# A nanobody against a Chryseobacterium MmcQ/YjbR family protein

The surface this nanobody covers is a patch of strands and neighbouring loops, where aromatic side chains lie among lysines and an arginine. It belongs to an MmcQ/YjbR family DNA-binding protein from Chryseobacterium sp. All structures and binding outcomes here are computed predictions, and none comes from an experiment.

Target sequence: MYEFIQKCCLAGKGVEEDYKREWDAVRYLIGGKMFALVGNYKDGRAILSLKHSPEYGIEIKERYPDIIPGYYLNKTHWSSIFIDGNVPESVVKEMISQSYDLVLKSLSKTVQREIMGV

Starting nanobody: QVQLVESGGGLVQPGRSLRLSCAASGYTVGEVLMAWYRQAPGKQRELVASIDPVGITNYADSVKGRFTISRDNGKNTVYLQMNSLKPEDTAVYYCNVVFEDYWGQGTQVTVSS

Folding the sequences together gives this model.
């Protein structure tokens, strides 16, 4: 699962990966803004935290018990996926892509053009 | 819009105390990992203290037993109580939403005789 998550996160154009040693956490960023966080829940289980619309967040958590309100992050716009849970890889990939796109669109148009090479 | 506004810095003598405040807007401090960092001239910014959503705190070894991080969710404010200040604590102190890289403007703390 970790290798799949890393592959999906790094597939986006302009993605930077950084490691936060103090919390044993990996961030994935576009234009200096985080769209994915691989970290630890309070009980030590690994989680992938991703950004989404408030509406999507409600729907996805109703469907998948292994998706919870974003740990360490704003609960309205972030959800955390237990990496050892039962969320299908196709759903994880979709959520990563949606988080990347949402954060990319939040950047200034100048920064978006720089990242996309146009 | 997210704003973090630090206050409470100043010039003090060694052994004295200061209390820093970080008033937040656009974020609920009780829901996220909040931290205080400091940066002395010519040095890298370093973690001083953190507080997580359930109230678990962490401290740099250099400040353990002297500094206390806390928060008031009703005021949406994070505090750093700094006791027994030393010249080595001289730095600009920054409030930070850890993972999303929101930073305050910083507040200067100078400990000098």
């Amino acid at each position: 699962m970790y290798e799949f998550i890393q592959k999906c996160c790094l597939a986006g154009k302009g993605v930077e990966e950084d490691y936060k040693r103090e919390w044993d956490a990996v961030r994935y960023l576009i234009g200096g803004k985080m769209f994915a966080l691989v970290g630890n829940y309070k009980d030590g289980r690994a989680i992938l935290s991703l950004k989404h619309s408030p509406e999507y967040g409600i729907e996805i958590k109703e469907r998948y018990p292994d998706i919870i309100p974003g740990y360490y992050l704003n609960k309205t716009h972030w959800s955390s996926i237990f990496i050892d849970g039962n969320v299908p890889e196709s759903v994880v990939k979709e959520m990563i892509s949606q988080s990347y796109d949402l954060v990319l669109k939040s950047l200034s148009k100048t920064v978006q053009r720089e990242i996309m090479g146009v | 819009q997210v704003q973090l506004v630090e206050s409470g810095g100043g010039l003090v003598q060694p052994g004295r105390s200061l209390r820093l405040s970080c008033a937040a807007s656009g974020y609920t401090v009780g829901e996220v990992l909040m931290a205080w960092y400091r940066q002395a001239p010519g040095k890298q910014r370093e973690l001083v203290a953190s507080i997580d959503p359930v109230g678990i705190t962490n401290y740099a070894d250099s400040v353990k037993g002297r500094f206390t991080i806390s928060r008031d969710n009703g005021k949406n404010t994070v505090y750093l109580q700094m006791n027994s200040l030393k010249p080595e604590d001289t730095a600009v102190y920054y409030c930070n939403v850890v993972f999303e890289d929101y930073w305050g403007q910083g507040t200067q703390v100078t400990v000098s005789s």

Numbering runs sequentially along each chain and follows no antibody scheme. In the starting model, the binder's CDR3 residue F99 nestles among target K20, W23, A25, R27, M34, L37 and Y72, with a backbone hydrogen bond to R27. Binder L33, in CDR1, lies against target W23 and Y72, and framework L47 meets target E22 and W23. Each mutant is built on the best design so far and compared with it.

## 1. P53I+D101E

This pair of replacements is predicted to diminish binding. In the starting design, CDR2's P53 rests against target Y72, and CDR3's D101 forms a salt bridge with target R27. The mutant cannot be placed reliably on the target. Losing proline's rigidity or lengthening the acid could each be responsible.

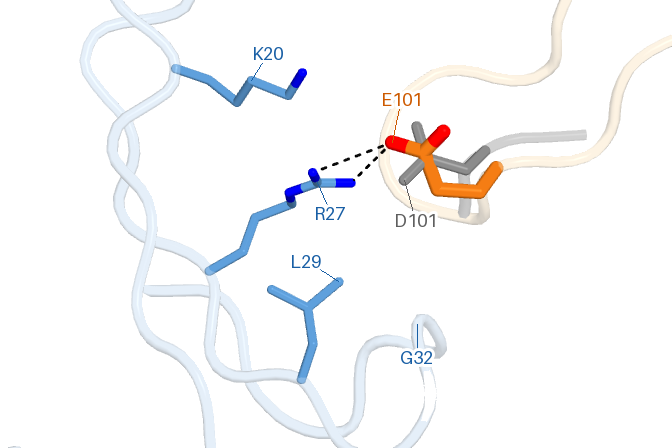
D101E near target K20, R27 and L29, with the old side chain in gray, the new one in orange and target residues in blue. Here and below, any dashes link polar atoms that lie close in one sampled model; a bond that most other predictions lack is treated as absent in the text.

## 2. D52W

D52W brings a large predicted loss. The small CDR2 aspartate lies against target Y72, whereas the tryptophan mutant has no dependable binding mode. An indole may simply be too bulky for this spot.

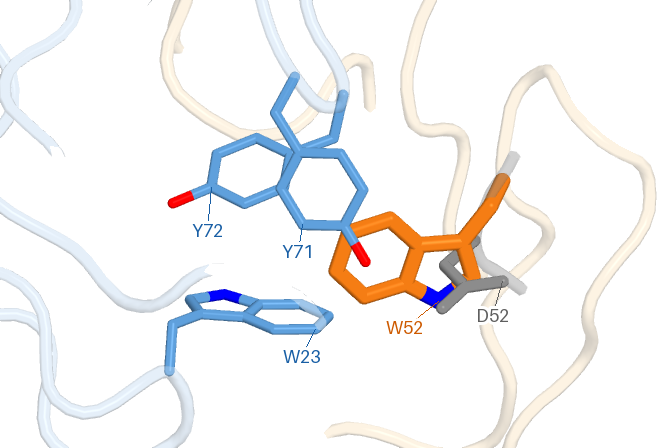
D52W beside target W23, Y71 and Y72.

## 3. Y102G

Y102G scores about level with the starting design, which is kept. Neither side chain at this CDR3 position holds a steady contact with the target. Nearby, binder F99 loses touch with target K20 and A25 and gives up its backbone hydrogen bond to R27, at no evident overall cost.

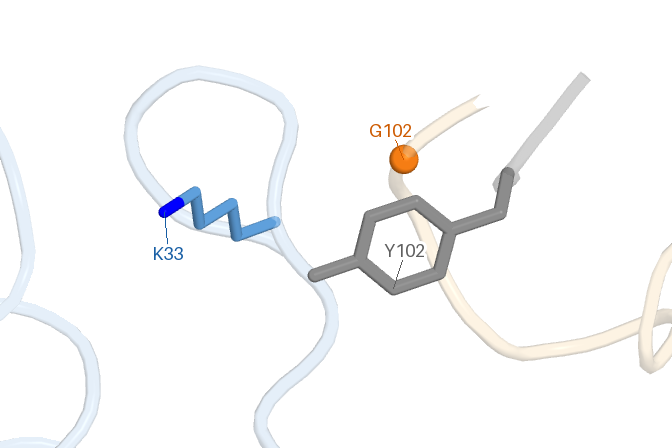
Y102G with target K33.

## 4. S50L+D52I

Together, S50L and D52I are expected to reduce affinity sharply. Beforehand, CDR2's S50 grazes target W23 and D52 meets target Y72; afterwards, the complex has no trustworthy arrangement. Two larger, branched side chains might crowd these rings, though their effects cannot be separated.

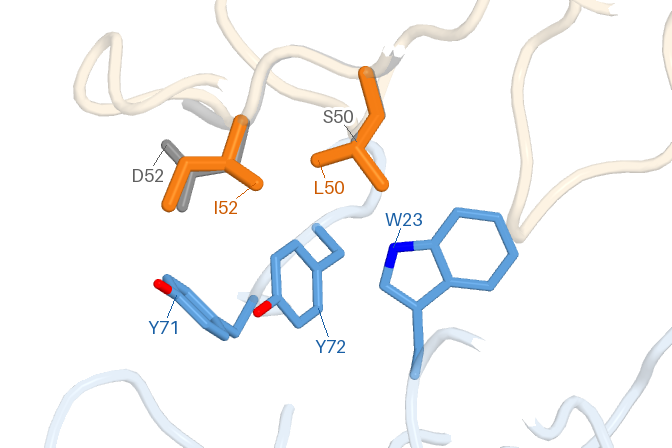
S50L+D52I laid onto the earlier design's pose, with target W23, Y71 and Y72.

## 5. L33T

With L33T, the design scores below the start. The CDR1 leucine touches both target W23 and Y72, and its backbone hydrogen-bonds to that of Y72. The mutant's placement is uncertain, but a shorter, more polar threonine would probably cover those aromatic rings less well.

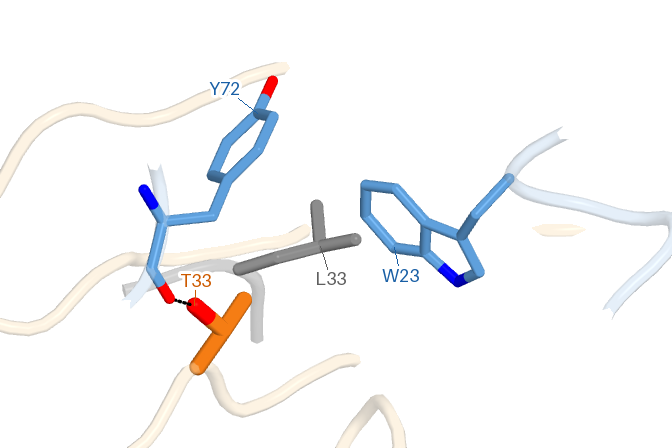
L33T next to target W23 and Y72.

## 6. D101S

D101S is predicted to diminish binding greatly. Serine lacks the charge behind the aspartate's salt bridge to target R27, and no reliable pose emerges. The charge pair therefore seems important. Mutant 1 keeps the charge and also loses ground, so length may matter too, although its second replacement clouds that reading.

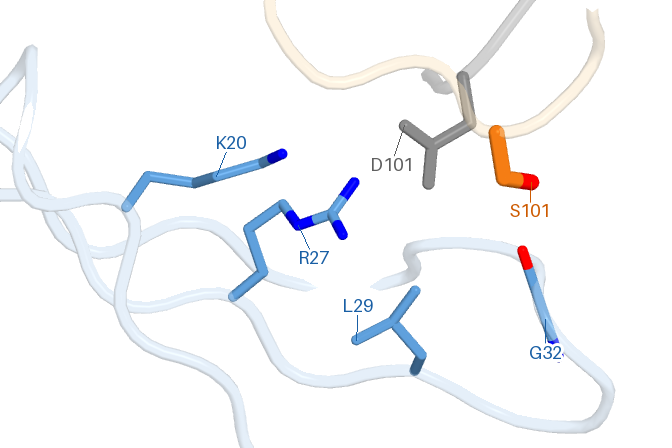
D101S laid onto the earlier design's pose, near target K20, R27 and L29.

## 7. D52Y

The outcome for D52Y is a predicted loss. Tyrosine keeps the aspartate's contact with target Y72 and also reaches W23, but binder E31 loses its backbone hydrogen bond to target K75. As with tryptophan, a large ring may be hard to fit here, in this case perhaps nudging CDR1 aside.

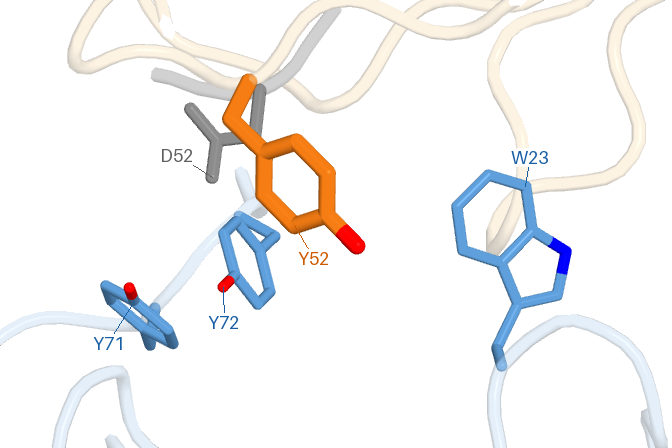
D52Y among target W23, Y71 and Y72.

## 8. E100D

Shortening this CDR3 acid with E100D is expected to reduce affinity. Glutamate lies along target L73 and W78, while aspartate makes no lasting contact. Since the charge is unchanged, the extra methylene probably supplies the reach needed to meet this hydrophobic surface.

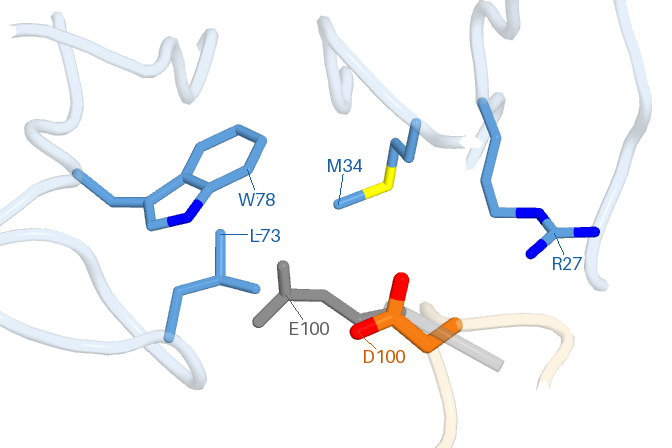
E100D with target R27, M34, L73 and W78.

## 9. V54E+I56R

V54E+I56R is predicted to boost binding. Neither of the original hydrophobic CDR2 residues engages the target steadily. Now E54 lies against target K42 and forms a salt bridge with it, while R56 touches K42 and hydrogen-bonds to both its backbone and target Y71.

Long polar side chains appear to bring these target loops into the interface, outweighing the loss of the backbone hydrogen bond between binder L33 and target Y72. The credit belongs to the pair, and both replacements are carried forward.

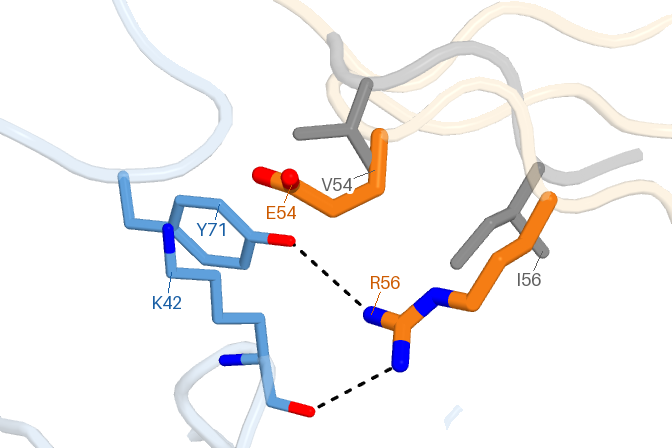
V54E+I56R beside target K42 and Y71.

## 10. E54G

E54G scores below the best design so far. Glycine gives up the glutamate's packing and salt bridge with target K42 and offers no steady contact in return. Because R56 is still present, this suggests that E54 makes its own contribution, although glycine may also loosen the loop.

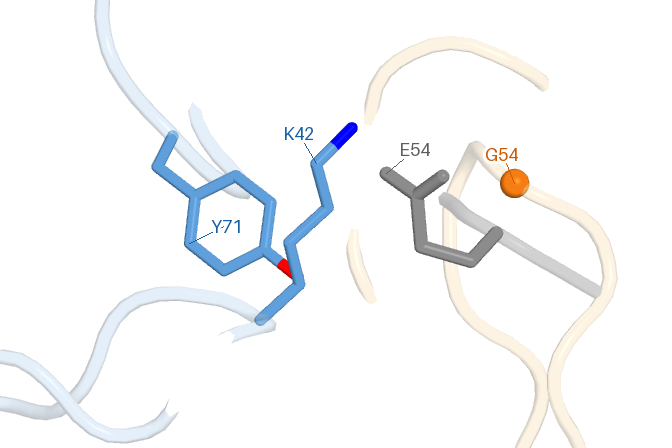
E54G near target K42 and Y71.

## 11. P53I

On its own, P53I gives a predicted loss. The proline by now touches target Y71 as well as Y72, and isoleucine does the same. Binder D52 gains contact with Y72, but R56 loses its hydrogen bond to the backbone of target K42. Proline may help by holding CDR2 in a shape that positions its neighbours.

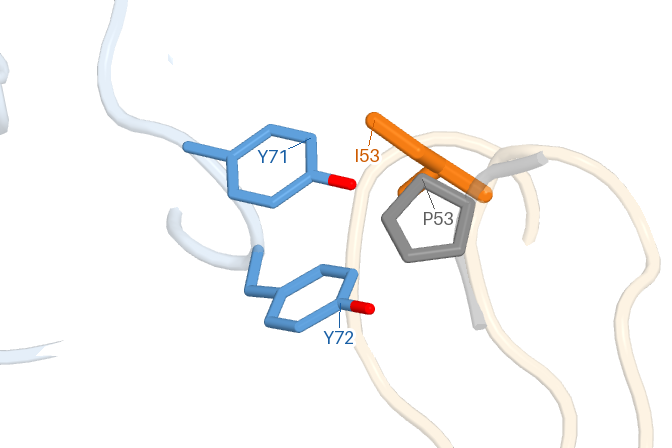
P53I against target Y71 and Y72.

## 12. N58L

N58L is expected to enhance affinity, and it joins the best design so far. The CDR2 asparagine has no stable partner on the target, whereas leucine settles against E22, plausibly along the nonpolar part of that side chain. Binder S50 also comes to rest on target W23, suggesting a closer fit along this loop.

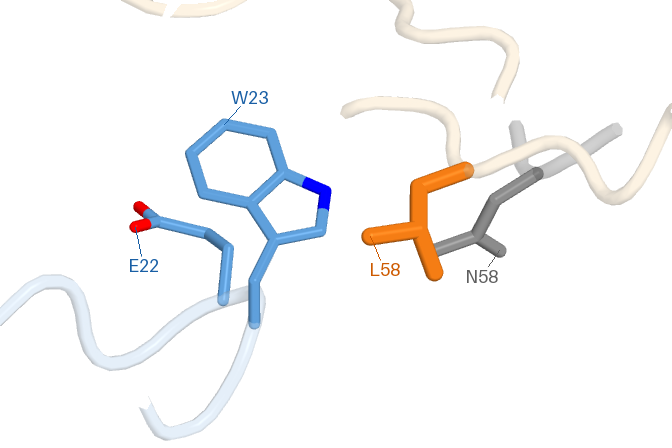
N58L with target E22 and W23.

## 13. L33F+D52T

This double mutant scores far below the best design so far. F33 keeps the leucine's contacts with target W23 and Y72 and restores the backbone hydrogen bond to Y72. T52 sits against Y72, which D52 now only brushes.

Elsewhere, binder S50 parts from target W23, P53 from Y71 and L58 from E22. The closer local contacts may come at the price of displacing CDR2, but neither replacement can be singled out.

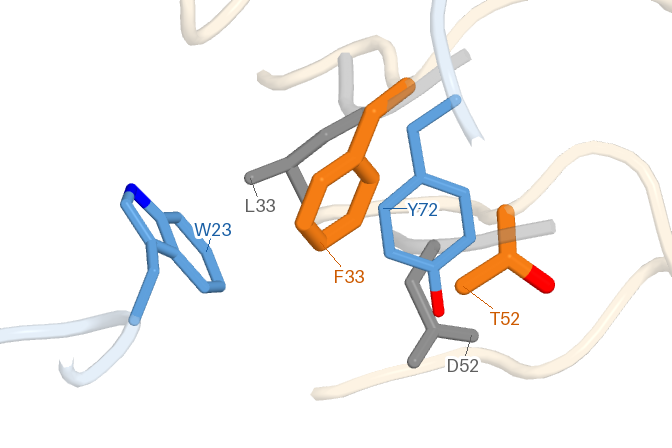
L33F+D52T beside target W23 and Y72.

## 14. E54W

A large predicted loss follows E54W. At this stage the glutamate lies against target K42 and hydrogen-bonds to Y71, while tryptophan merely skims Y71. Binder E31 also loses target K75, S50 loses W23 and P53 loses Y71.

New contacts, from binder D52 to target Y72 and a salt bridge from D101 to target K20, do not compensate. Like glycine, tryptophan lacks the carboxylate, and its bulk may additionally shift the binder.

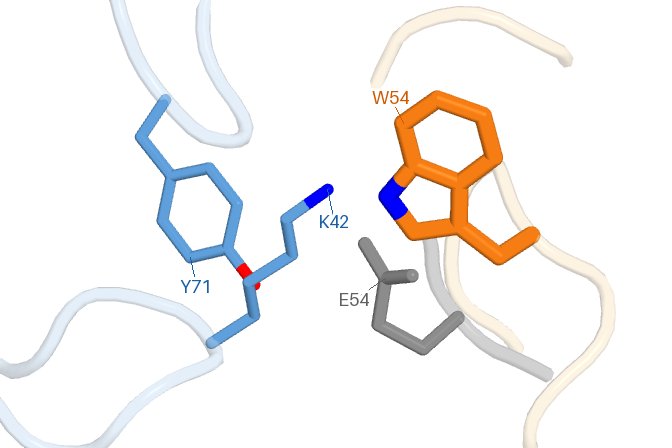
E54W near target K42 and Y71.

## 15. V32S

V32S is predicted to boost binding and is carried forward. The CDR1 valine touches target Y72 and L73, whereas serine makes only glancing contact with Y72. The contacts do not explain the gain; a smaller, polar residue may let the loop sit more comfortably.

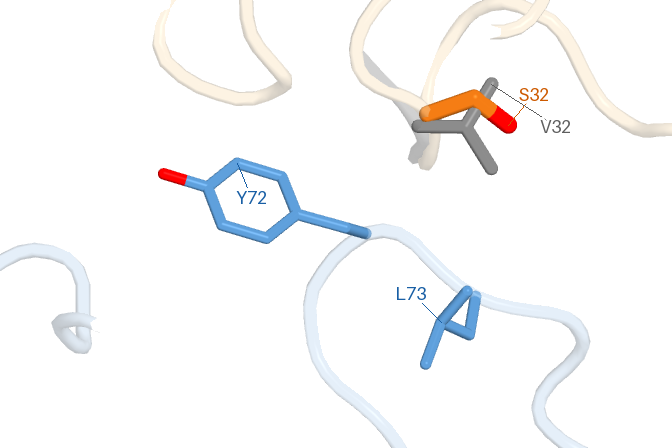
V32S next to target Y72 and L73.

## 16. F99R+D101E

F99R+D101E is expected to reduce affinity severely. It alters both the phenylalanine lodged among target W23, M34, L37 and Y72 and the aspartate paired with target R27, and the mutant finds no convincing pose. Arginine would bring a positive charge into a largely hydrophobic site bordered by K20 and R27. That is a plausible cause, but D101E may share the blame.

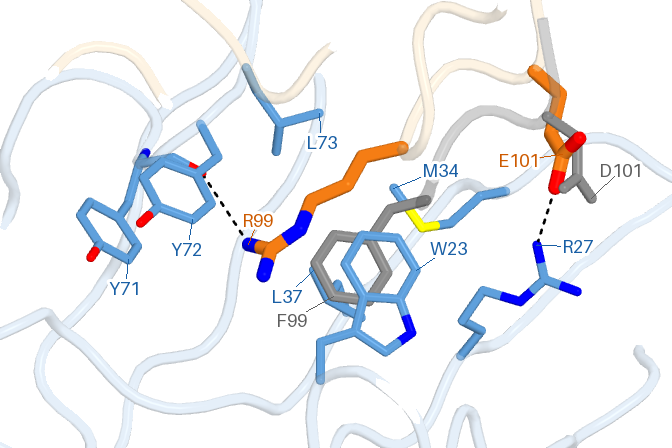
F99R+D101E with target residues including W23, R27, M34, L37 and Y72.

## 17. E31Y+P53W

Combining E31Y with P53W yields a large predicted loss. In CDR1, E31 lies against target K75, while Y31 only brushes Y72 and L73. W53 retains the proline's contacts with target Y71 and Y72.

Binder S50, which by now hydrogen-bonds to target W23 as well as resting on it, loses both interactions, and E54 leaves target K42. Binder E100 gains a hydrogen bond to target W78. The added bulk may unsettle CDR2, though the two replacements cannot be judged separately.

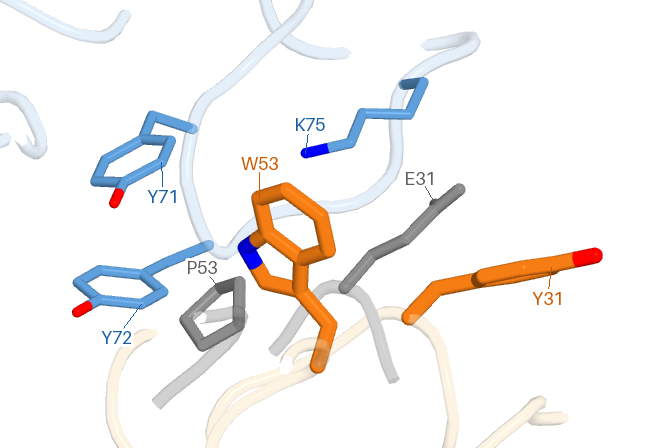
E31Y+P53W with target Y71, Y72 and K75.

## 18. S32I+E54V

The S32I+E54V mutant scores below the best design so far. Where serine just grazes target Y72, isoleucine lies against Y72 and L73, much as the original valine does. V54 still touches target K42 but cannot make the glutamate's hydrogen bond to Y71, and binder F99 loses its packing against target R27. The result agrees with earlier preferences at both positions, without showing which matters more.

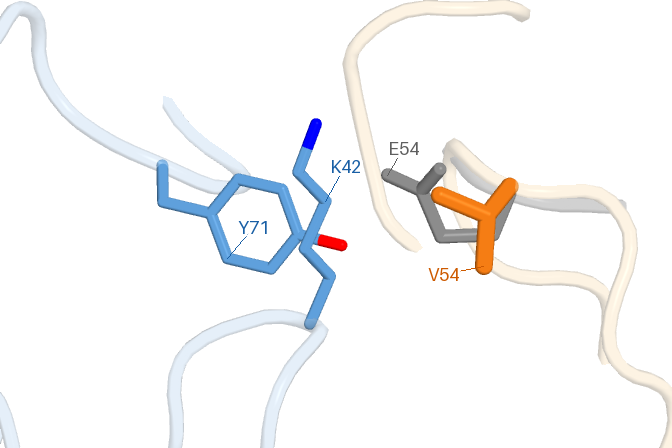
E54V beside target K42 and Y71.

## The best design and what the target favors

The best design overall is mutant 15, which carries V32S+V54E+I56R+N58L. It scores far above the start, and its interface is modelled with confidence.

Final nanobody: QVQLVESGGGLVQPGRSLRLSCAASGYTVGESLMAWYRQAPGKQRELVASIDPEGRTLYADSVKGRFTISRDNGKNTVYLQMNSLKPEDTAVYYCNVVFEDYWGQGTQVTVSS

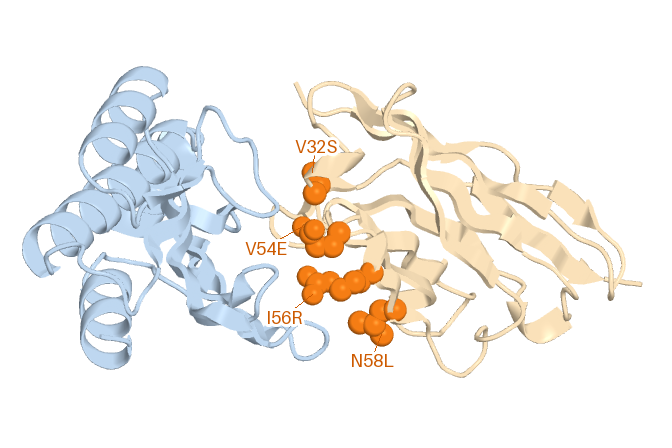
The whole final complex, with the target in pale blue, the binder in pale orange and side chains that differ from the start as orange spheres.

The predictions favor keeping the CDR3 anchor. Binder F99 fills the site around target W23, M34, L37 and Y72, though it is never replaced alone. Position 100 benefits from glutamate's reach to target L73 and W78, and position 101 from aspartate's salt bridge to target R27. Binder L33, L47 and V98 help cover target W23, and E31 meets target K75.

In CDR2, the models prefer long polar side chains toward target K42 and Y71: glutamate at 54, accompanied by arginine at 56. They also favor rigid proline at 53 and leucine at 58, which ends up against target E22 and W23. Small polar residues suit the positions near the target's aromatic rings, with serine at 32, serine retained at 50 and aspartate retained at 52.

The predictions argue against large aromatics at 52 or 54, against trimming L33 or E100, and against removing the acid at 54 or 101. Extra contact with target Y72 is an unreliable guide, since several mutants gain it while losing interactions elsewhere and scoring lower.